# Shaping a nanobody against a condensin subunit

Our target comes from Streblomastix strix: a protein containing the C-terminal domain of condensin complex subunit 1. The site is a largely helical surface with greasy patches, polar edges and a loop near the start of the chain.

Here is the target sequence, possibly just one domain: MKECNGLDSIMTLFNANINKESKDLAAISLSHLYRGQEIKDKSHKEIIAYLKTLINDPNEQIKESAKNGLQDLAGNSINKAEIEADGFAIPK

And here is our starting nanobody: EVQLVESGGGLVQAGGSLRLFCAASGFTVSSYAMAWLRQAPGKRREWVALIFYDGLTLYADSVKDRFTISRDNAKNTVSLQMNSLKPEDTAIYFCARLSGVDIDLWGQGTQVTVSS

Here is the predicted structure of the unmutated complex.
Amino acid sequence: MKECNGLDSIMTLFNANINKESKDLAAISLSHLYRGQEIKDKSHKEIIAYLKTLINDPNEQIKESAKNGLQDLAGNSINKAEIEADGFAIPK
Amino acid sequence: EVQLVESGGGLVQAGGSLRLFCAASGFTVSSYAMAWLRQAPGKRREWVALIFYDGLTLYADSVKDRFTISRDNAKNTVSLQMNSLKPEDTAIYFCARLSGVDIDLWGQGTQVTVSS
Repeated sequence: MKECNGLDSIMTLFNANINKESKDLAAISLSHLYRGQEIKDKSHKEIIAYLKTLINDPNEQIKESAKNGLQDLAGNSINKAEIEADGFAIPK
Repeated sequence: EVQLVESGGGLVQAGGSLRLFCAASGFTVSSYAMAWLRQAPGKRREWVALIFYDGLTLYADSVKDRFTISRDNAKNTVSLQMNSLKPEDTAIYFCARLSGVDIDLWGQGTQVTVSS
């Protein structure tokens, strides 16, 4: 993904905030791509905060993929600390 | 041996459809994020579509609503349905396996040419 602008284009999609569908998919995609790694972008806190809002999403695929995305990020201790900062329990 | 082999490329008129296939061996496609990328003459390789281990899909804006990525776990294949093709879609299309943010396995590519 680094050689083809993939990460930058997905970050841009998240930050553009065009509509909910695009923002949901961008946030979840970034969480899957950065599995076990620190998100090295200024938007990392916003991405994590947004994913937390999706764990009760009425769309079942979005809800389950957001839960998976938080689990993926939590493989990294920095991401895990950010996720759990306000006592948030990572879904199983 | 771990490998990806693309097929289904060819010449098609604008407005037409084409379906690409990616056969994987040596690993299970459903355990990875899988991608289609393309490279047009004189351009950077760009991502086209992603499918994640949990079935979530994401598309580049230029192909959204025209292209559909899918996988067949029984055949261990990933495919790309391309509809409403445009001359701008002319490129070599590559299947890829992702390991996190990196691509760790590439196919050889299949040529798609869209004539006006």

Numbering runs sequentially along each chain, without an antibody scheme. Every structure and every effect on binding you will meet is predicted by a model, not measured at the bench.

Each trial makes two mutations in the incumbent, our best binder so far. Mutated residues always belong to the nanobody, and the residues they touch to the target.

## 1. Tyr53Gln and Val101Tyr

We begin with Tyr53, in CDR2, which lies against the target's His32 and hydrogen-bonds to Asp72. Val101, in CDR3, rests on Leu7, Leu33 and Tyr34, with backbone bonds to Met1 and Leu33.

Computed binding goes down sharply, and no reliable pose emerges. Losing the ring at 53 may matter, but we cannot separate the mutations.

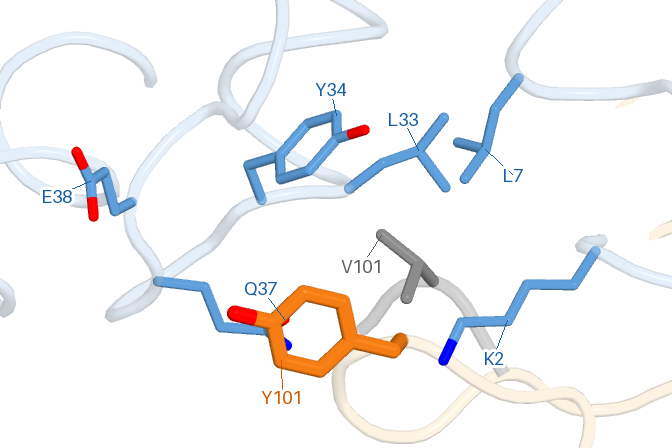
Val101Tyr overlaid on the earlier pose near target Leu7, Leu33 and Tyr34, with the old side chain gray, the new one orange and target residues blue. Throughout, dashed lines are the polar contacts of just the one model drawn; some don't hold up in repeat predictions, and the text doesn't count them.

## 2. Leu56Ile and Leu58Ser

Both leucines sit in CDR2. Leu56 covers the target's Leu25, Ile28 and Gln61, while Leu58 covers Ile10 and Leu25.

Computed binding goes far down. The nanobody docks differently, with Ile56 on His32 and Ser58 only grazing the surface. Serine is probably too small and polar for this greasy patch.

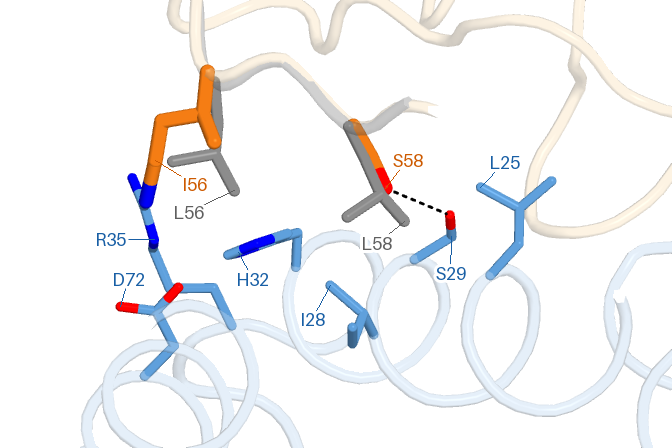
Leu56Ile and Leu58Ser near target Leu25, Ile28 and His32, with the old binder overlaid on the new pose.

## 3. Asp54Leu and Ser99Leu

Asp54, in CDR2, hydrogen-bonds to the target's His32, Ser65 and Asn68. Ser99, in CDR3, has no lasting partner.

Down goes computed binding, by a wide margin, leaving no trustworthy pose. Leucine's side chain cannot hydrogen-bond, so I suspect position 54.

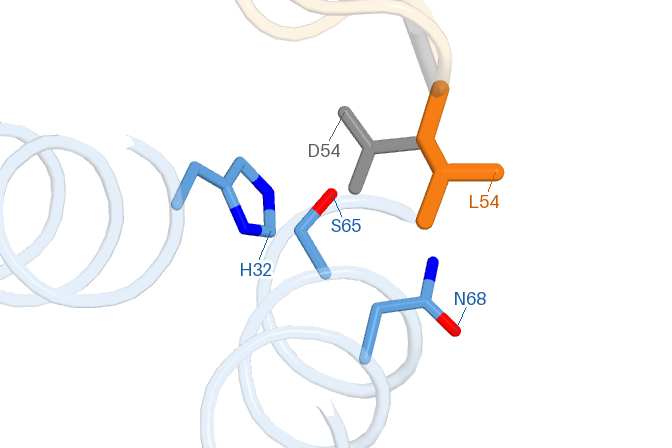
Asp54Leu overlaid on the earlier pose beside target His32, Ser65 and Asn68.

## 4. Gly55Ser and Asp102Leu

Gly55, in CDR2, bonds through its backbone to the target's Gln61. Asp102, in CDR3, forms a salt bridge with Lys2.

Computed binding goes down steeply. Ser55 keeps the backbone bond, but Leu102 finds no steady partner, and packing on the target's Met1 and Cys4 thins out. Removing the charge may loosen that end of the target.

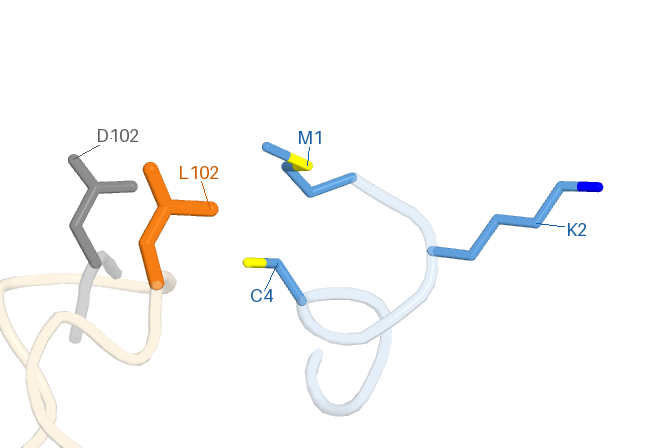
Asp102Leu with target Met1, Lys2 and Cys4.

## 5. Phe52Tyr and Ile103Leu

Phe52, in CDR2, lies across the target's Ser29, His32 and Leu33. Ile103, in CDR3, just brushes Met1.

Here computed binding goes down. Tyr52 adds a hydrogen bond to Ser29 and Leu103 settles on Met1, but the binder's Asp102 loses its salt bridge. The gains apparently do not cover the cost.

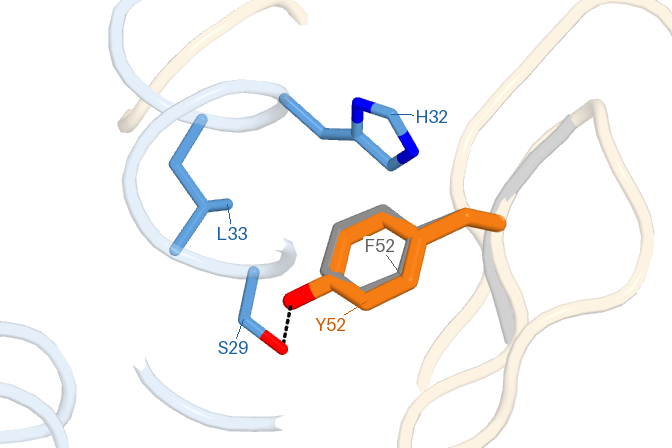
Phe52Tyr with target Ser29, His32 and Leu33.

## 6. Tyr53Ile and Ile103Phe

We return to Tyr53, on the target's His32 and Asp72, and Ile103, at the edge of Met1.

Computed binding goes down a long way, with no dependable pose. Isoleucine offers neither tyrosine's flat face nor its hydroxyl, which could explain this, though Phe103 may contribute.

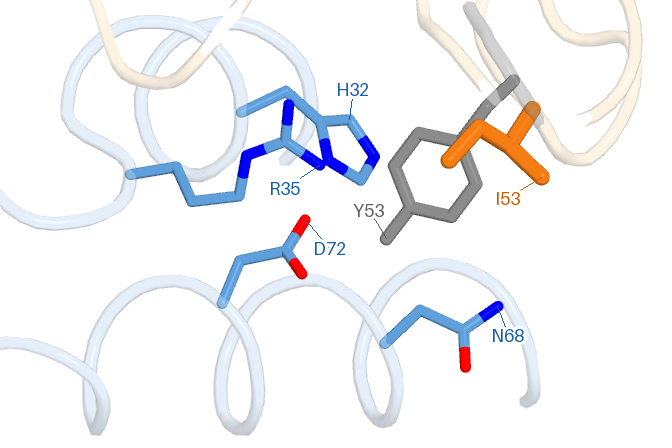
Tyr53Ile with target His32, Asn68 and Asp72.

## 7. Leu98Phe and Val101Pro

In CDR3, Leu98 leans on the target's Met1, and Val101 bonds to the backbone of Met1 and Leu33.

The pair sends computed binding down. Phe98 reaches Leu33 and Pro101 still touches Leu7 and Tyr34, but both backbone bonds vanish, along with packing on Met1. Proline's lack of an amide hydrogen is a plausible cause.

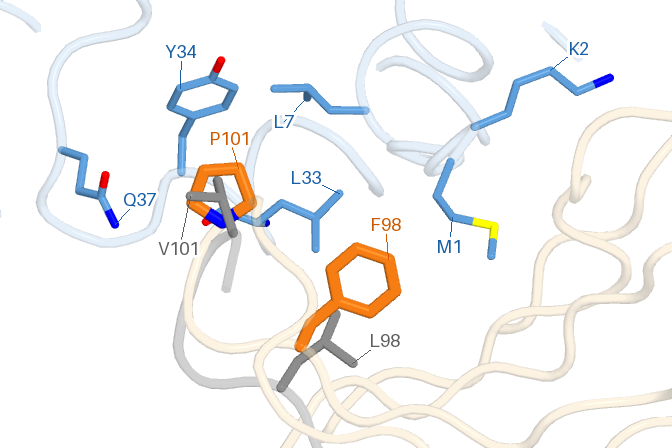
Val101Pro and Leu98Phe with target Met1, Leu7, Leu33 and Tyr34.

## 8. Gly55Tyr and Asp102Glu

Recall that Gly55 bonds to the target's Gln61 and Asp102 pairs with Lys2.

Computed binding goes down heavily. Neither newcomer holds a contact, and the binder's Trp47 and Val101 lose bonds to the target's Ser9 and Met1. Keeping the charge at 102 does not rescue this pair; glutamate's length or tyrosine's bulk may be responsible.

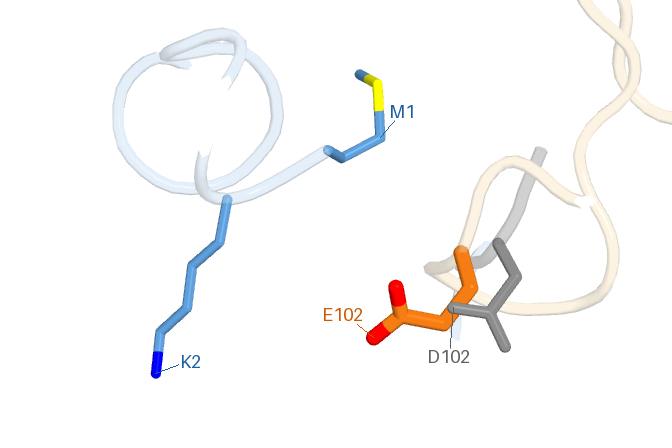
Asp102Glu with target Met1 and Lys2.

## 9. Leu56Asn and Val101Thr

Both old residues cover hydrophobic surface: Leu56 the target's Leu25 and Ile28, Val101 its Leu7, Leu33 and Tyr34.

We see computed binding go far down, and the pose is uncertain. Polar groups here would probably shed water without finding good partners.

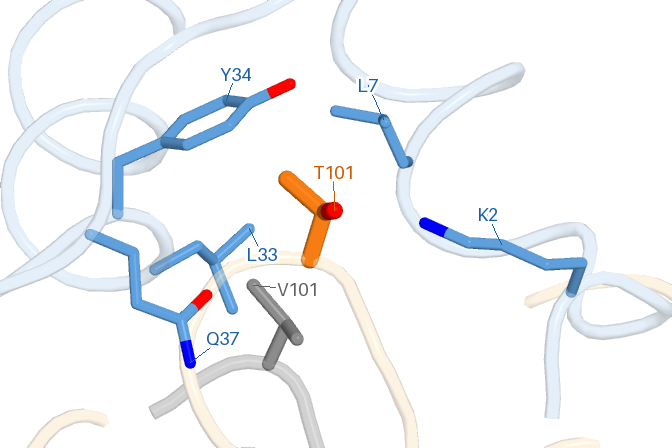
Val101Thr with target Leu7, Leu33 and Tyr34.

## 10. Phe52Tyr and Leu56Phe

These CDR2 residues meet the same target helix, Phe52 around Ser29 and Leu56 at Leu25 and Ile28.

Computed binding goes down markedly, without a credible pose. Tyr52 still docks in trial 5, so crowding by Phe56 is a reasonable guess.

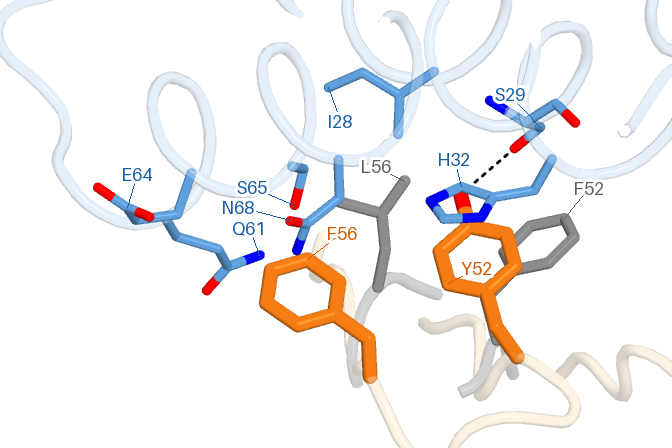
Phe52Tyr and Leu56Phe with target Ile28, Ser29, His32 and Gln61.

## 11. Ser99Glu and Gly100Ser

In CDR3, Ser99 has no steady contact, and Gly100 only skims the target's Leu33 and Gln37.

Computed binding goes up, and this design becomes the incumbent. Ser100 hydrogen-bonds to Gln37 and the backbone of Leu33, while Glu99 remains unpartnered. The small hydroxyl looks like the useful addition, though it is never tested alone.

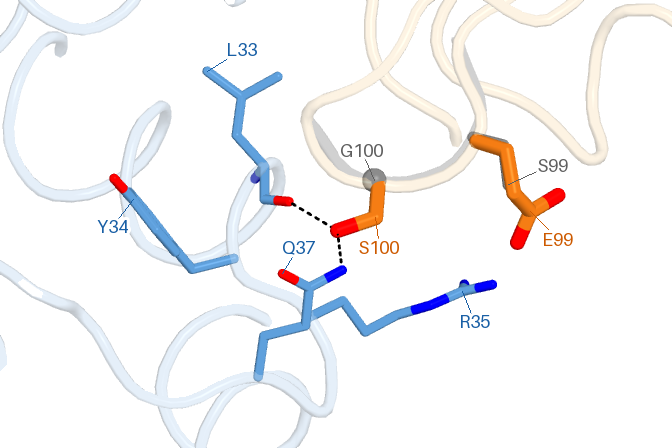
Gly100Ser and Ser99Glu with target Leu33, Tyr34 and Gln37.

## 12. Asp54Glu and Leu56Asn

Asp54 holds the target's His32, Ser65 and Asn68, and Leu56 covers Leu25 and Ile28.

Against the new incumbent, computed binding goes down sharply. The pose shifts, and Asn56 moves onto His32. Glu54 bonds only to His32 and approaches the target's Asp72, where like charges probably repel.

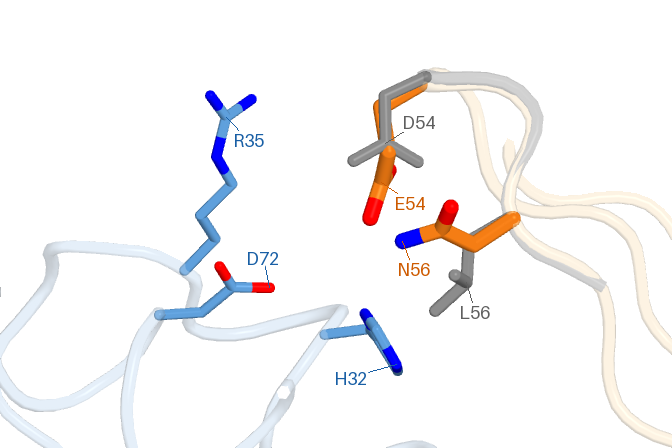
Asp54Glu and Leu56Asn near target His32, Arg35 and Asp72, with the old binder overlaid on the new pose.

## 13. Ala33Asp and Gly55Ala

The binder's Ala33, in CDR1, has no regular partner, and Gly55 now only grazes the target's Gln61.

This time computed binding goes up, and we carry both mutations forward. Asp33 forms a salt bridge with the target's Arg35, which Tyr53 now also touches. Ala55 makes little contact, so the charge pair is the likelier reason.

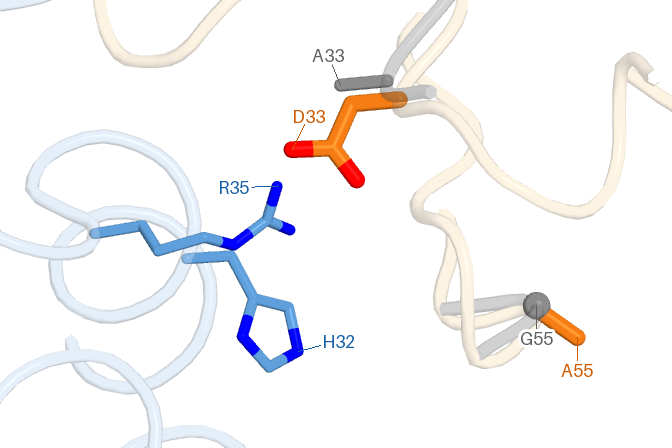
Ala33Asp and Gly55Ala with target His32 and Arg35.

## 14. Tyr53Leu and Val101Ile

Tyr53 now touches the target's His32, Arg35 and Asp72. Val101 has backbone bonds to Met1, Lys2 and Leu33.

Computed binding goes down substantially. Leu53 merely brushes Arg35, and the binder's Asp54 lets go of Asn68. Ile101 keeps its hydrophobic partners but only the backbone bond to Leu33. Greasiness alone seems a poor substitute for tyrosine.

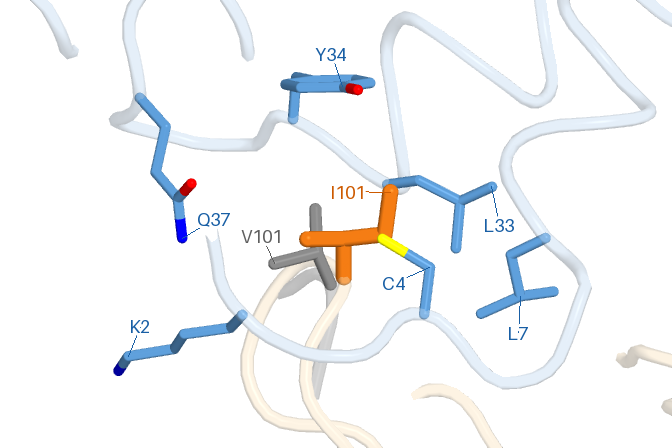
Val101Ile with target Lys2, Leu7, Leu33 and Tyr34.

## 15. Tyr53Pro and Leu98Pro

Tyr53 spans the target's His32, Arg35 and Asp72, while Leu98 rests on Met1.

Again computed binding goes far down. Pro98 stays on Met1, but Pro53 hardly reaches His32, and the binder's Phe52 slips off Leu33. Proline probably removes tyrosine's grip and distorts the loop too.

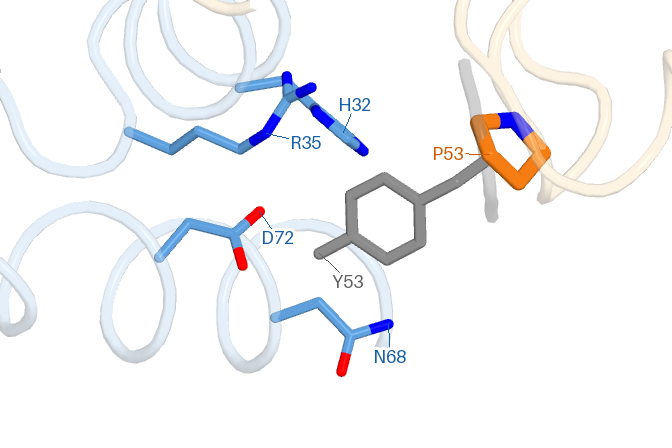
Tyr53Pro with target His32, Arg35 and Asp72.

## 16. Phe52Asn and Tyr53Arg

These neighbouring rings both press on the target's His32, with Phe52 extending to Ser29 and Leu33, and Tyr53 to Arg35 and Asp72.

Computed binding goes down steeply, and no convincing pose remains. Arginine could in principle pair with Asp72, but losing both rings likely costs too much.

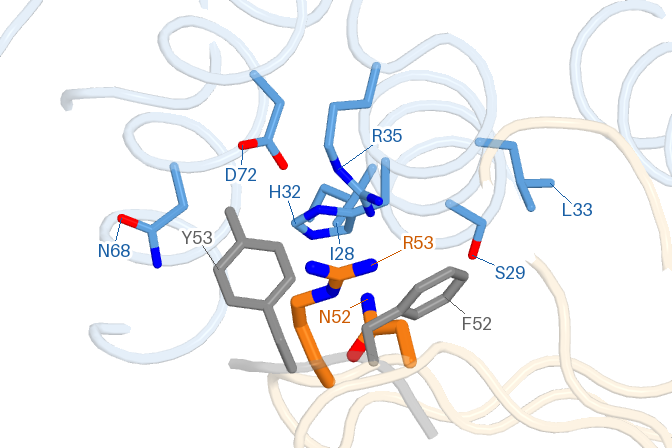
Phe52Asn and Tyr53Arg with target Ser29, His32, Arg35 and Asp72.

## 17. Val101Trp and Ile103Trp

Val101 sits on the target's Lys2, Leu7, Leu33 and Tyr34, with its backbone bonds intact. Ile103 scarcely touches Met1 and Glu3.

Computed binding goes up, giving us a new incumbent. Trp101 gives up the backbone bonds but covers Leu7, Leu30, Leu33 and Tyr34. Trp103 lies on Leu7 and hydrogen-bonds to Asn5. The binder's framework trades contacts with Met1 and Cys4 for Asn5.

The two rings seem to bury more hydrophobic surface as the target's loop resettles. They may need each other, since the smaller rings in trials 1 and 6 fare poorly, although both of those also remove Tyr53.

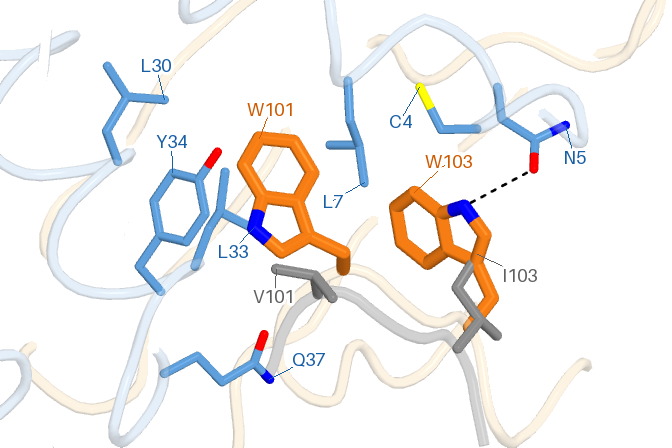
Val101Trp and Ile103Trp with target Asn5, Leu7, Leu30, Leu33 and Tyr34.

## What this target wants

Our best design overall comes from trial 17: EVQLVESGGGLVQAGGSLRLFCAASGFTVSSYDMAWLRQAPGKRREWVALIFYDALTLYADSVKDRFTISRDNAKNTVSLQMNSLKPEDTAIYFCARLESWDWDLWGQGTQVTVSS

It carries Ala33Asp, Gly55Ala, Ser99Glu, Gly100Ser, Val101Trp and Ile103Trp. Its computed binding is far above the start's, and its interface is predicted with confidence.

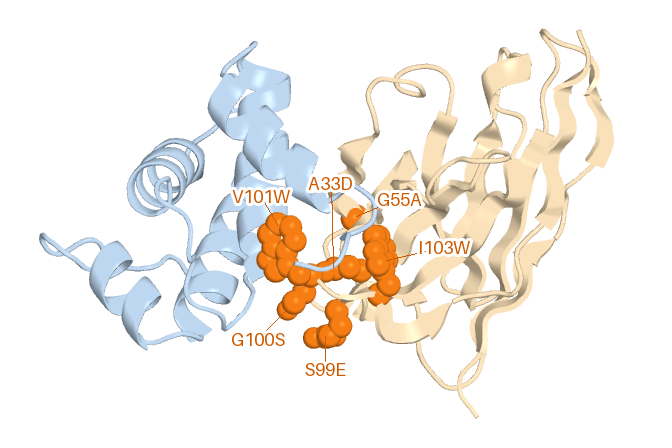
The final complex, with the target pale blue, the binder pale orange and side chains that differ from the start as orange spheres.

So what do the predictions favor, remembering that every mutation comes paired? In CDR2, they favor Phe52 and Tyr53 against the target's His32, with the tyrosine bonding to Asp72. They favor a short acid at 54 for His32, Ser65 and Asn68, a small residue at 55, and leucines at 56 and 58 over the Leu25 patch.

In CDR3, they favor tryptophans at 101 and 103 around the target's Leu7, and a small hydroxyl at 100 for Gln37. An aspartate in CDR1, at 33, suits the target's Arg35. The framework contributes too, with Trp47 on the target's loop around Asn5 and Lys64 paired with its Glu21.

They disfavor proline in these loops, polar side chains on the greasy patches, a longer acid near the target's Asp72, and every tested pair that gives up the binder's Tyr53.